Mutating a minibinder against an acyltransferase

The target was UDP-3-O-(3-hydroxymyristoyl)glucosamine N-acyltransferase from Micrococcales, possibly just one domain of it, with this sequence: MRRIPRKVEVEDEFGHVTRYVRHDNGEGYASPRASVHVDAVVEPGAYVEEGAHVAARARVGRYSWIDVDAVVGSGASIGAGVHVGRRGHVGAGARIGAHARLGHDVHVAPGAVVEPDEIVPSGTEVLPAVRRTAAAA

The starting binder was a helical protein of 63 residues: MTAEEIEKEYEKVFKEAKKKVKDKPSLRLFEKNFEQFFENVETEKDIKDLKELLEILKKIAKQ

Modelled complex:
């Protein structure tokens, strides 16, 4: 078969098997237990875990991983190769740069920007890009 | 860079990533993606996709 499969099963080292179904818009994969809006784009090689929510017009970039119970808000843009950790929340219109790593329980405010390759520790709240007003710089 | 050259580099980097990342499902997903794409390489776009996968894996291995 020369096409990316419609269904994929992945087994971890603990014997847990997770199933994914190809999302029509973008050909990435989502758990049947995930909530992915029909207008959301899940690009090739991306995976959306159970309990996760991907809202309308959001874009999940290639090879990205939206972990269990994470939320990607409407119109948010997730770059290539990003991991949004468990219970993470990417606010509406937020932009996550390619290869960023968001730990669990990270909250990215609406419209906020996470730079490419940035590692955001678990529990962090990322605020909108406000010009650095600290005169110490 | 040929698909075979990319696969050799991928295998080296994957070993490094596996040492640093214990029990992470993302590596299993990455491995599945790479195997599927490599087995179906036909075009230059497919080679570009494999290179992108390798670059992402290299970044994971550095973390």
């Amino acid at each position: 078969m020369r096409r990316i499969p419609r269904k994929v099963e992945v087994e971890d080292e603990f014997g847990h098997v997770t199933r994914y179904v190809r999302h029509d818009n973008g050909e990435g994969y989502a758990s049947p237990r995930a909530s992915v809006h029909v207008d959301a784009v899940v690009e090739p090689g991306a995976y959306v875990e159970e309990g996760a929510h991907v809202a309308a017009r959001a874009r999940v970039g290639r090879y990205s991983w939206i972990d269990v119970d994470a939320v990607v808000g409407s119109g948010a843009s997730i770059g290539a190769g990003v991991h949004v950790g468990r219970r993470g929340h990417v606010g509406a219109g937020a932009r996550i740069g390619a290869h960023a790593r968001l730990g669990h329980d990270v909250h990215v405010a609406p419209g906020a920007v996470v730079e490419p390759d940035e590692i955001v520790p678990s529990g962090t709240e990322v605020l909108p890009a406000v010009r650095r007003t600290a005169a110490a710089a | 860079m040929t698909a075979e050259e990319i696969e050799k580099e991928y295998e080296k980097v994957f070993k490094e990533a596996k040492k640093k990342v214990k029990d992470k499902p993302s590596l299993r997903l990455f491995e599945k993606n790479f195997e599927q794409f490599f087995e179906n390489v036909e075009t230059e776009k497919d080679i570009k996709d494999l290179k992108e996968l390798l670059e992402i894996l290299k970044k994971i291995a550095k973390q």

The site on the target included the strand residues V8, E9, V10, E11, D12, Y20 and Y29. Its loops supplied the aromatic Y47, Y63 and W65, along with M1, P5, P44, G45, G81, H83, H99 and the charged R62, R101 and D117. Every structure and binding outcome here was computed, and none was measured. Each design added one mutation to the running best, which at first was the starting binder.

The first design, I56V in helix 3, was predicted to be harmless but no better. The starting binder could not be placed reliably on the target, whereas the variant rested V56, one methyl group smaller than isoleucine, against the target's H99. That contact brought no clear advantage, and the starting binder remained the running best.

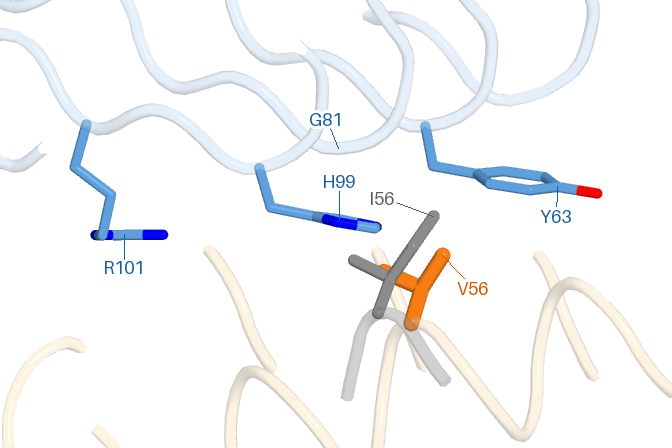
I56V is shown with the old side chain in gray, the new one in orange, and target residues Y63, G81, H99 and R101 in blue. Each close-up shows one of several predicted models, with close polar atoms joined by dashes; the text goes by what most predictions agree on, which may be fewer bonds.

E52R, a charge reversal in helix 3, was predicted to be harmful and was dropped. Neither the glutamate nor the arginine version had a dependable position on the target, so there were no contacts to explain the difference.

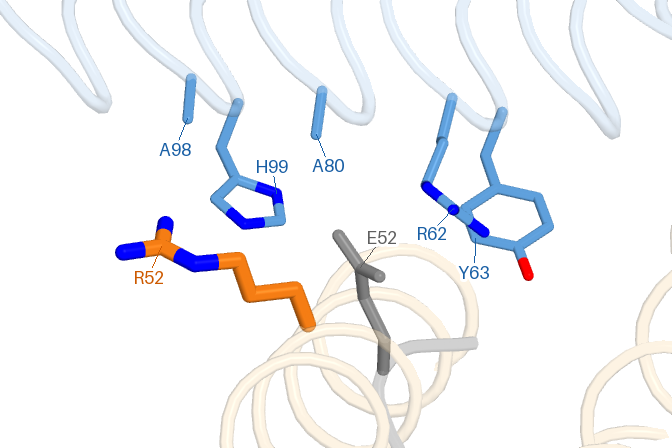
E52R is shown with target residues R62, Y63, A80, A98 and H99.

For N40W in helix 2, the prediction was neutral. Tryptophan offered much more surface for packing than asparagine, but the binder's placement stayed uncertain, and the mutation was not kept.

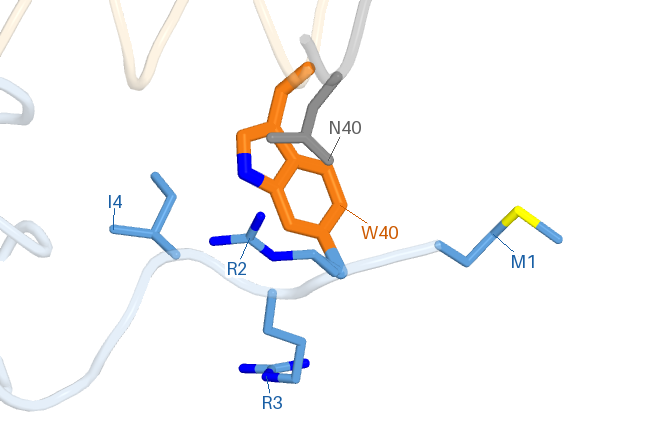
N40W appears with the target's M1, R2, R3 and I4.

F30Q, also in helix 2, was predicted to be helpful and gave a new running best. The binder now took up a defined position, although Q30 itself made no consistent contact with the target. Trading a bulky ring for a polar amide may have helped the helix settle on the site, but the contacts did not reveal the cause.

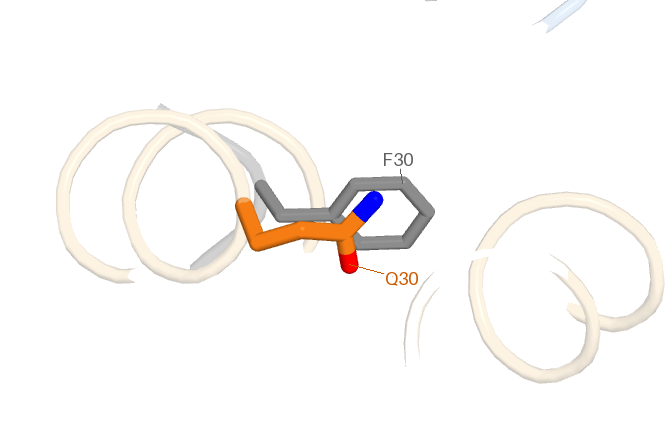
F30Q is shown with no target residue near enough to draw.

With F30Q in place, R28M in helix 2 was predicted to be harmful. R28 had lain against the target's V10 and D12, while methionine only grazed V10, E11 and D12. A long, positive side chain probably suited this acidic strand better than a neutral one. The binder's L29 gained packing on the target's V10, but that did not compensate, and R28 stayed.

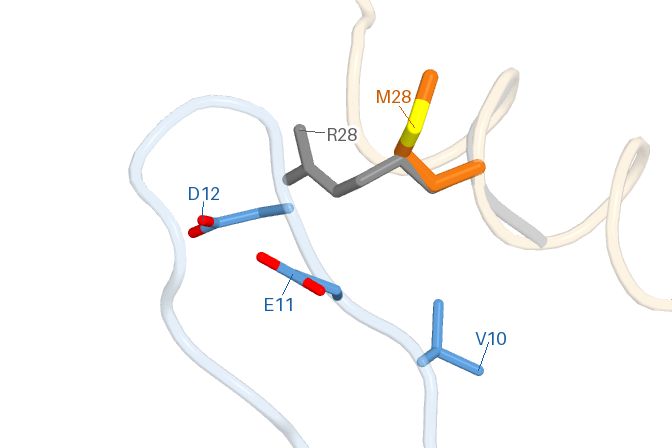
R28M is drawn with target residues V10, E11 and D12.

The prediction for Q36L in helix 2 was helpful, and it joined F30Q in the running best. Both side chains packed against the target's P5, but leucine was plausibly the better partner for that nonpolar ring. The benefit may also have been indirect: the binder's N33 gained a hydrogen bond and packing with the target's Y47, and its I60 came to rest on the target's R101.

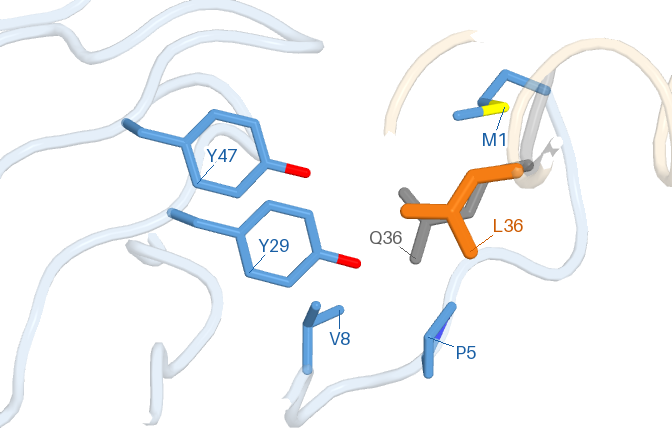
Q36L is shown with target residues M1, P5, V8, Y29 and Y47.

T43V, in the loop between helices 2 and 3, was predicted to be very harmful and was discarded. Neither residue held a contact with the target, yet the binder's distant I60 lost its packing on the target's R101. Valine has a methyl where threonine has a hydroxyl, so that hydroxyl may have helped shape the loop and align the helices.

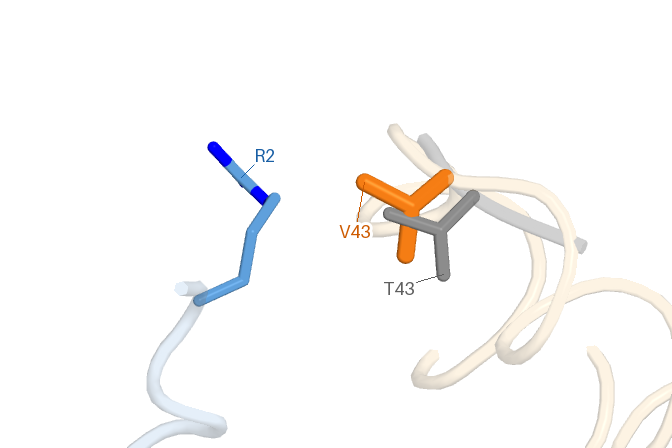
T43V appears with the target's R2.

P25G, early in helix 2, was predicted to be helpful and was carried forward with F30Q/Q36L. Proline had packed against the target's W65, which glycine only brushed. Less contact did not in itself explain a gain; perhaps removing the rigid ring let this end of the helix sit more comfortably.

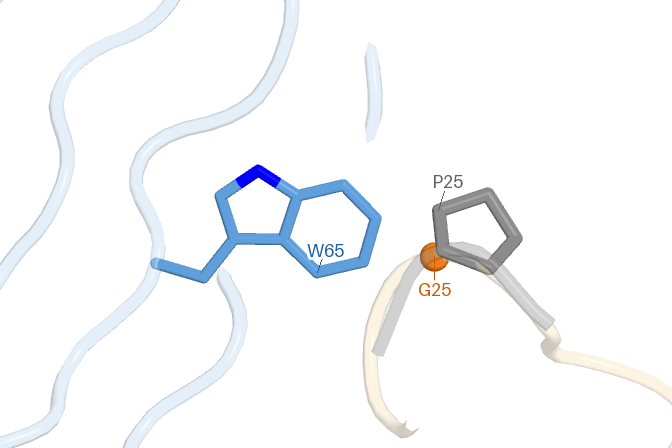
P25G is shown with the target's W65.

N33P in helix 2 was predicted to be severely harmful. N33 had packed on the target's G45 and Y47 and hydrogen-bonded to both, reaching G45 through its backbone. With proline, the binder had no reliable placement. Proline cannot reproduce those bonds and tends to disrupt a helix, and either could have mattered. N33 was retained.

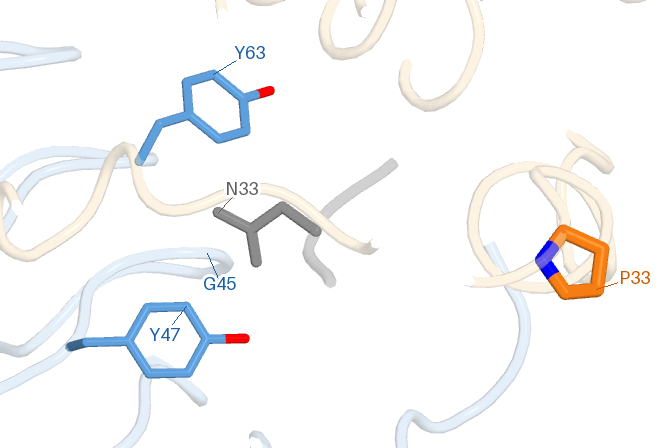
N33P is overlaid on the earlier design's pose, with target residues G45, Y47 and Y63.

The loop mutation T43D was predicted to be very harmful and was rejected. T43 had no lasting contact to lose, but with aspartate the binder no longer settled in a dependable position. Since nonpolar valine had also fared badly, a structural role for threonine seemed likelier than a simple need for polarity.

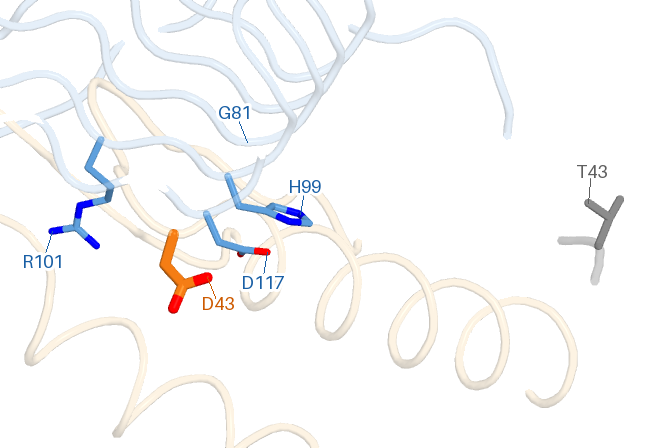
T43D is laid onto the earlier design's pose, with target residues G81, H99, R101 and D117.

For N33F, the predicted effect was strongly harmful, leaving the running best unchanged. Asparagine's bonds to the target's G45 and Y47 gave way to an uncertain placement of the whole binder. Phenylalanine can pack well on tyrosine, but here it probably brought too much bulk, and its ring could not replace the amide's hydrogen bonds.

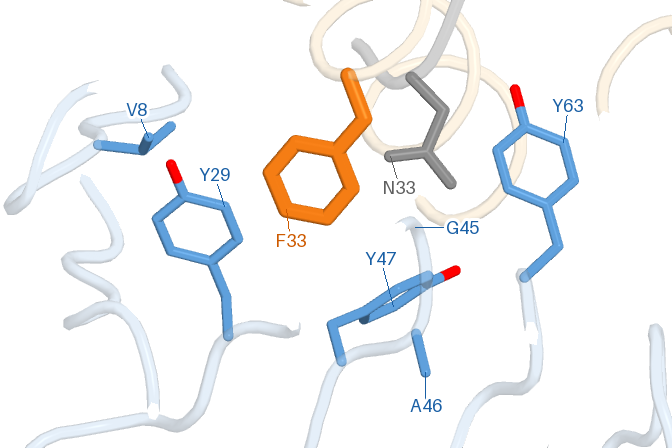
N33F is shown with target residues V8, Y29, G45, A46, Y47 and Y63.

I56V, now made on P25G/F30Q/Q36L, was predicted to be helpful and entered the running best. Isoleucine had touched the target's Y63, G81 and H99, whereas valine kept only Y63. Elsewhere, the binder's S26 gained a hydrogen bond to the target's R101, its Q30 another to the Y63 backbone, and its E52 a salt bridge with the target's R62, while its D49 lost a hydrogen bond to Y63. The smaller side chain may have let the helices shift into these polar contacts. The same mutation had been neutral in the starting binder, so its value depended on the surrounding sequence.

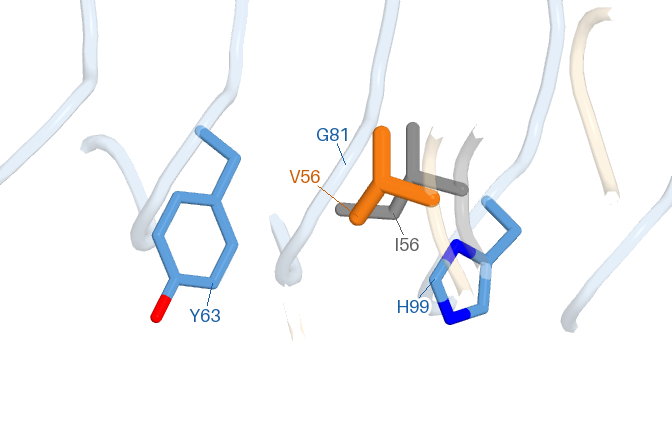
I56V appears with the target's Y63, G81 and H99.

Repeated on this new running best, T43D was again predicted to be very harmful and was left out. Threonine still had no regular partner on the target, and aspartate again left the binder's position unresolved. The contacts that came with V56 evidently could not offset this change in the loop.

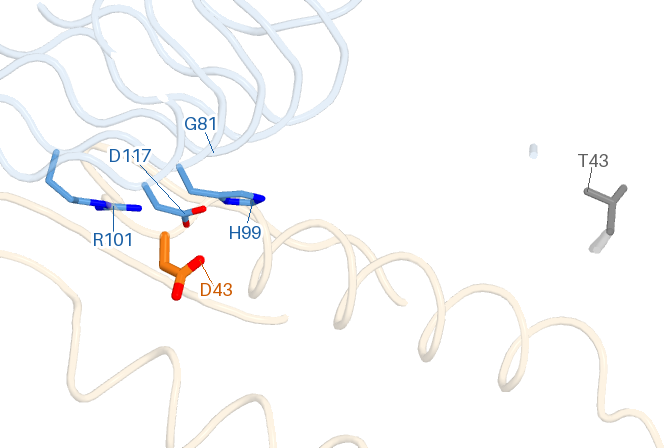
T43D is superimposed on the earlier design's pose, with target residues G81, H99, R101 and D117.

L29I in helix 2 was predicted to be highly harmful. L29 had nestled among the target's V10, Y20, Y47 and W65, while the isoleucine variant had no trustworthy placement. The two residues are isomers, but isoleucine branches closer to the backbone, which suggested that this hydrophobic patch was sensitive to shape. Leucine stayed.

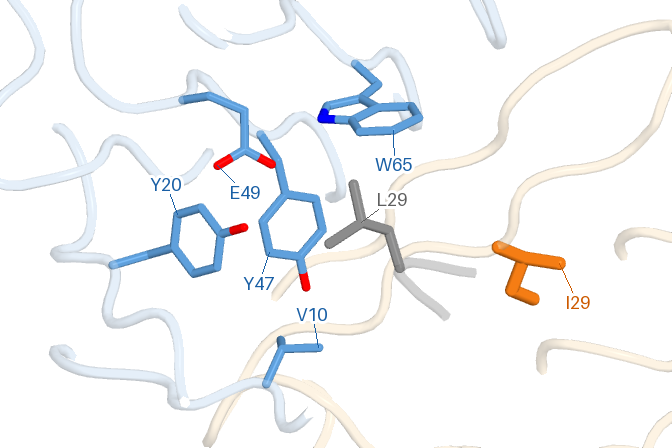
L29I is overlaid on the earlier design's pose, with target residues V10, Y20, Y47, E49 and W65.

A strongly harmful effect was predicted for N33I, which was dropped. Isoleucine still packed on the target's G45 but lost asparagine's hydrogen bonds and its contact with Y47. The binder's D23 and S26 lost hydrogen bonds to the target's H83 and R101, respectively, and its L29 came away from the target's W65. The binder's D49 gained packing and a hydrogen bond with the target's Y63, but not enough to compensate. All three replacements of N33 removed its amide, the likeliest common cause.

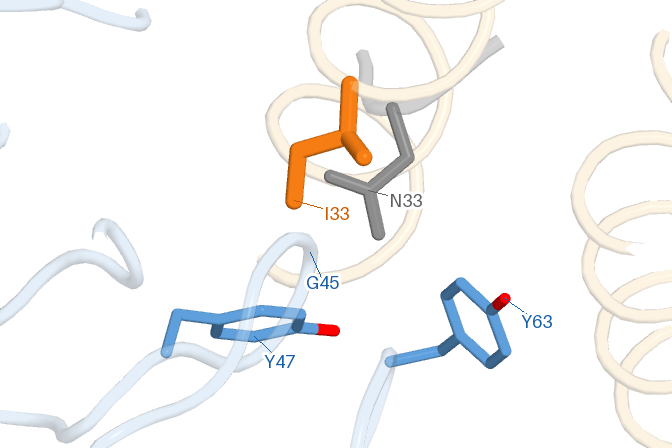
N33I is drawn with target residues G45, Y47 and Y63.

D46L in helix 3 was predicted to be very harmful and was not kept. Aspartate had only skimmed the target's M1, and leucine had no consistent contact. The binder's L36 and N40 gained packing on the target's Y29 and I4, respectively, while its L29 and F37 lost theirs on the target's Y20 and G45. Its K45 also moved away from the target's like-charged R62, which would ordinarily be favorable. These scattered changes suggested that the binder had shifted.

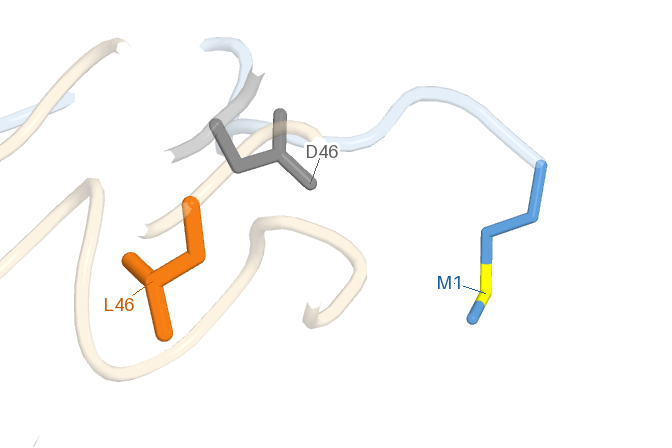
D46L is shown with the target's M1.

In the loop, E42Q was predicted to be harmless, and with no gain the running best stood. Neither glutamate nor its uncharged counterpart engaged the target steadily. The binder's L29 lost its packing on the target's Y20 here too, so that loss alone was unlikely to explain the cost of D46L.

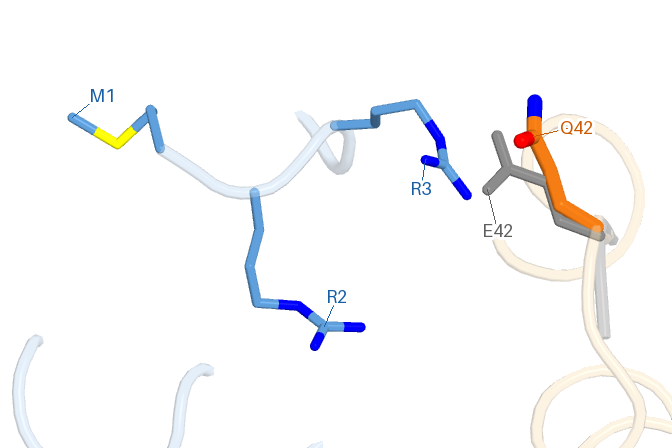
E42Q appears with target residues M1, R2 and R3.

D46N was predicted to be strongly harmful and was set aside. The faint touch on the target's M1 disappeared. As with leucine, the binder's L36 reached the target's Y29, while its L29 and K45 parted from the target's Y20 and R62. These contacts did not account for so large a penalty. Because asparagine is nearly the size of aspartate, both results pointed to the negative charge, perhaps acting within the binder.

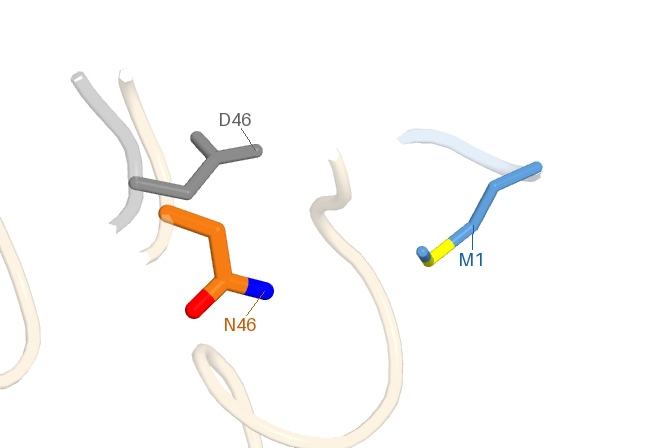
D46N is drawn with the target's M1.

For E42T, the prediction was very harmful, and E42 was retained. Glutamate had made no persistent target contact, yet threonine left the binder without a reliable position. Glutamine had been tolerated, so loss of charge was an unlikely cause; the short, branched threonine may instead have altered the loop's shape.

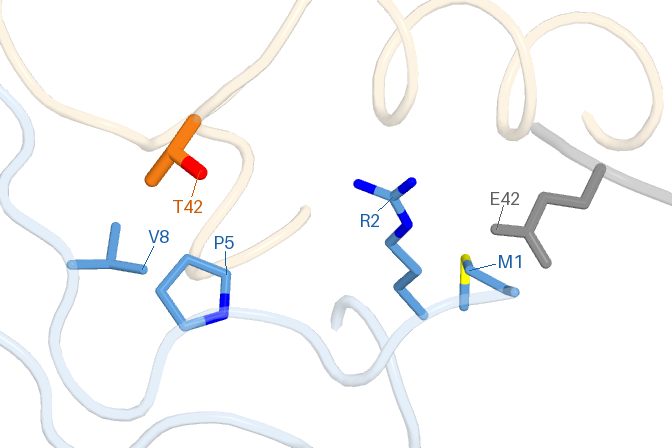
E42T is laid onto the earlier design's pose, with target residues M1, R2, P5 and V8.

The best design overall was P25G/F30Q/Q36L/I56V, which was predicted to be far better than the starting binder and had a confidently modelled interface. Its sequence was: MTAEEIEKEYEKVFKEAKKKVKDKGSLRLQEKNFELFFENVETEKDIKDLKELLEVLKKIAKQ

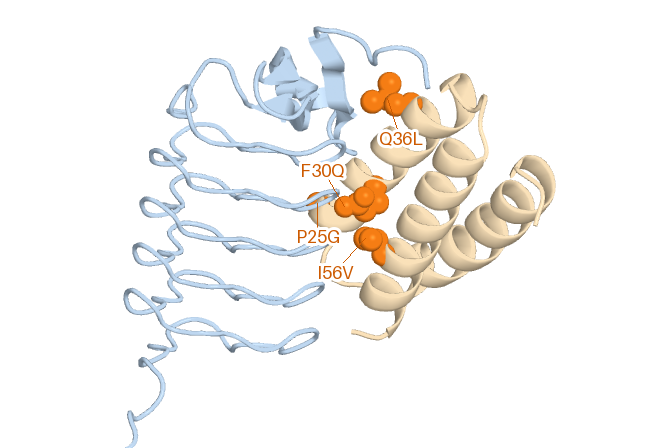
The whole final complex is shown with the target in pale blue, the binder in pale orange, and the side chains that differ from the start as orange spheres.

Against this target, the predictions favored a binder anchored through helix 2. They called for leucine at 29, among the target's V10, Y20, Y47 and W65, and asparagine at 33, hydrogen-bonded to the target's G45 backbone and Y47. They preferred arginine at 28 beside the target's V10 and D12, nonpolar leucine at 36 on its P5, glycine at 25, and polar glutamine at 30, which in the end bonded to the target's Y63 backbone.

Helix 3 did best with a compact valine at 56 once the other mutations were present, joining the binder's F37, E52 and L53 around the target's Y63. Salt bridges ran from the binder's D49 and E52 to the target's R62, from its D23 to the target's R101, and from its K59 to the target's D117, although their separate contributions were not tested in this design.

The predictions argued against isoleucine at 29, proline or hydrophobic side chains at 33, methionine at 28 and, in the starting binder at least, arginine at 52. They also favored preserving residues with little or no target contact, probably because these held the helices in place: threonine at 43, aspartate at 46, and glutamate or glutamine rather than threonine at 42.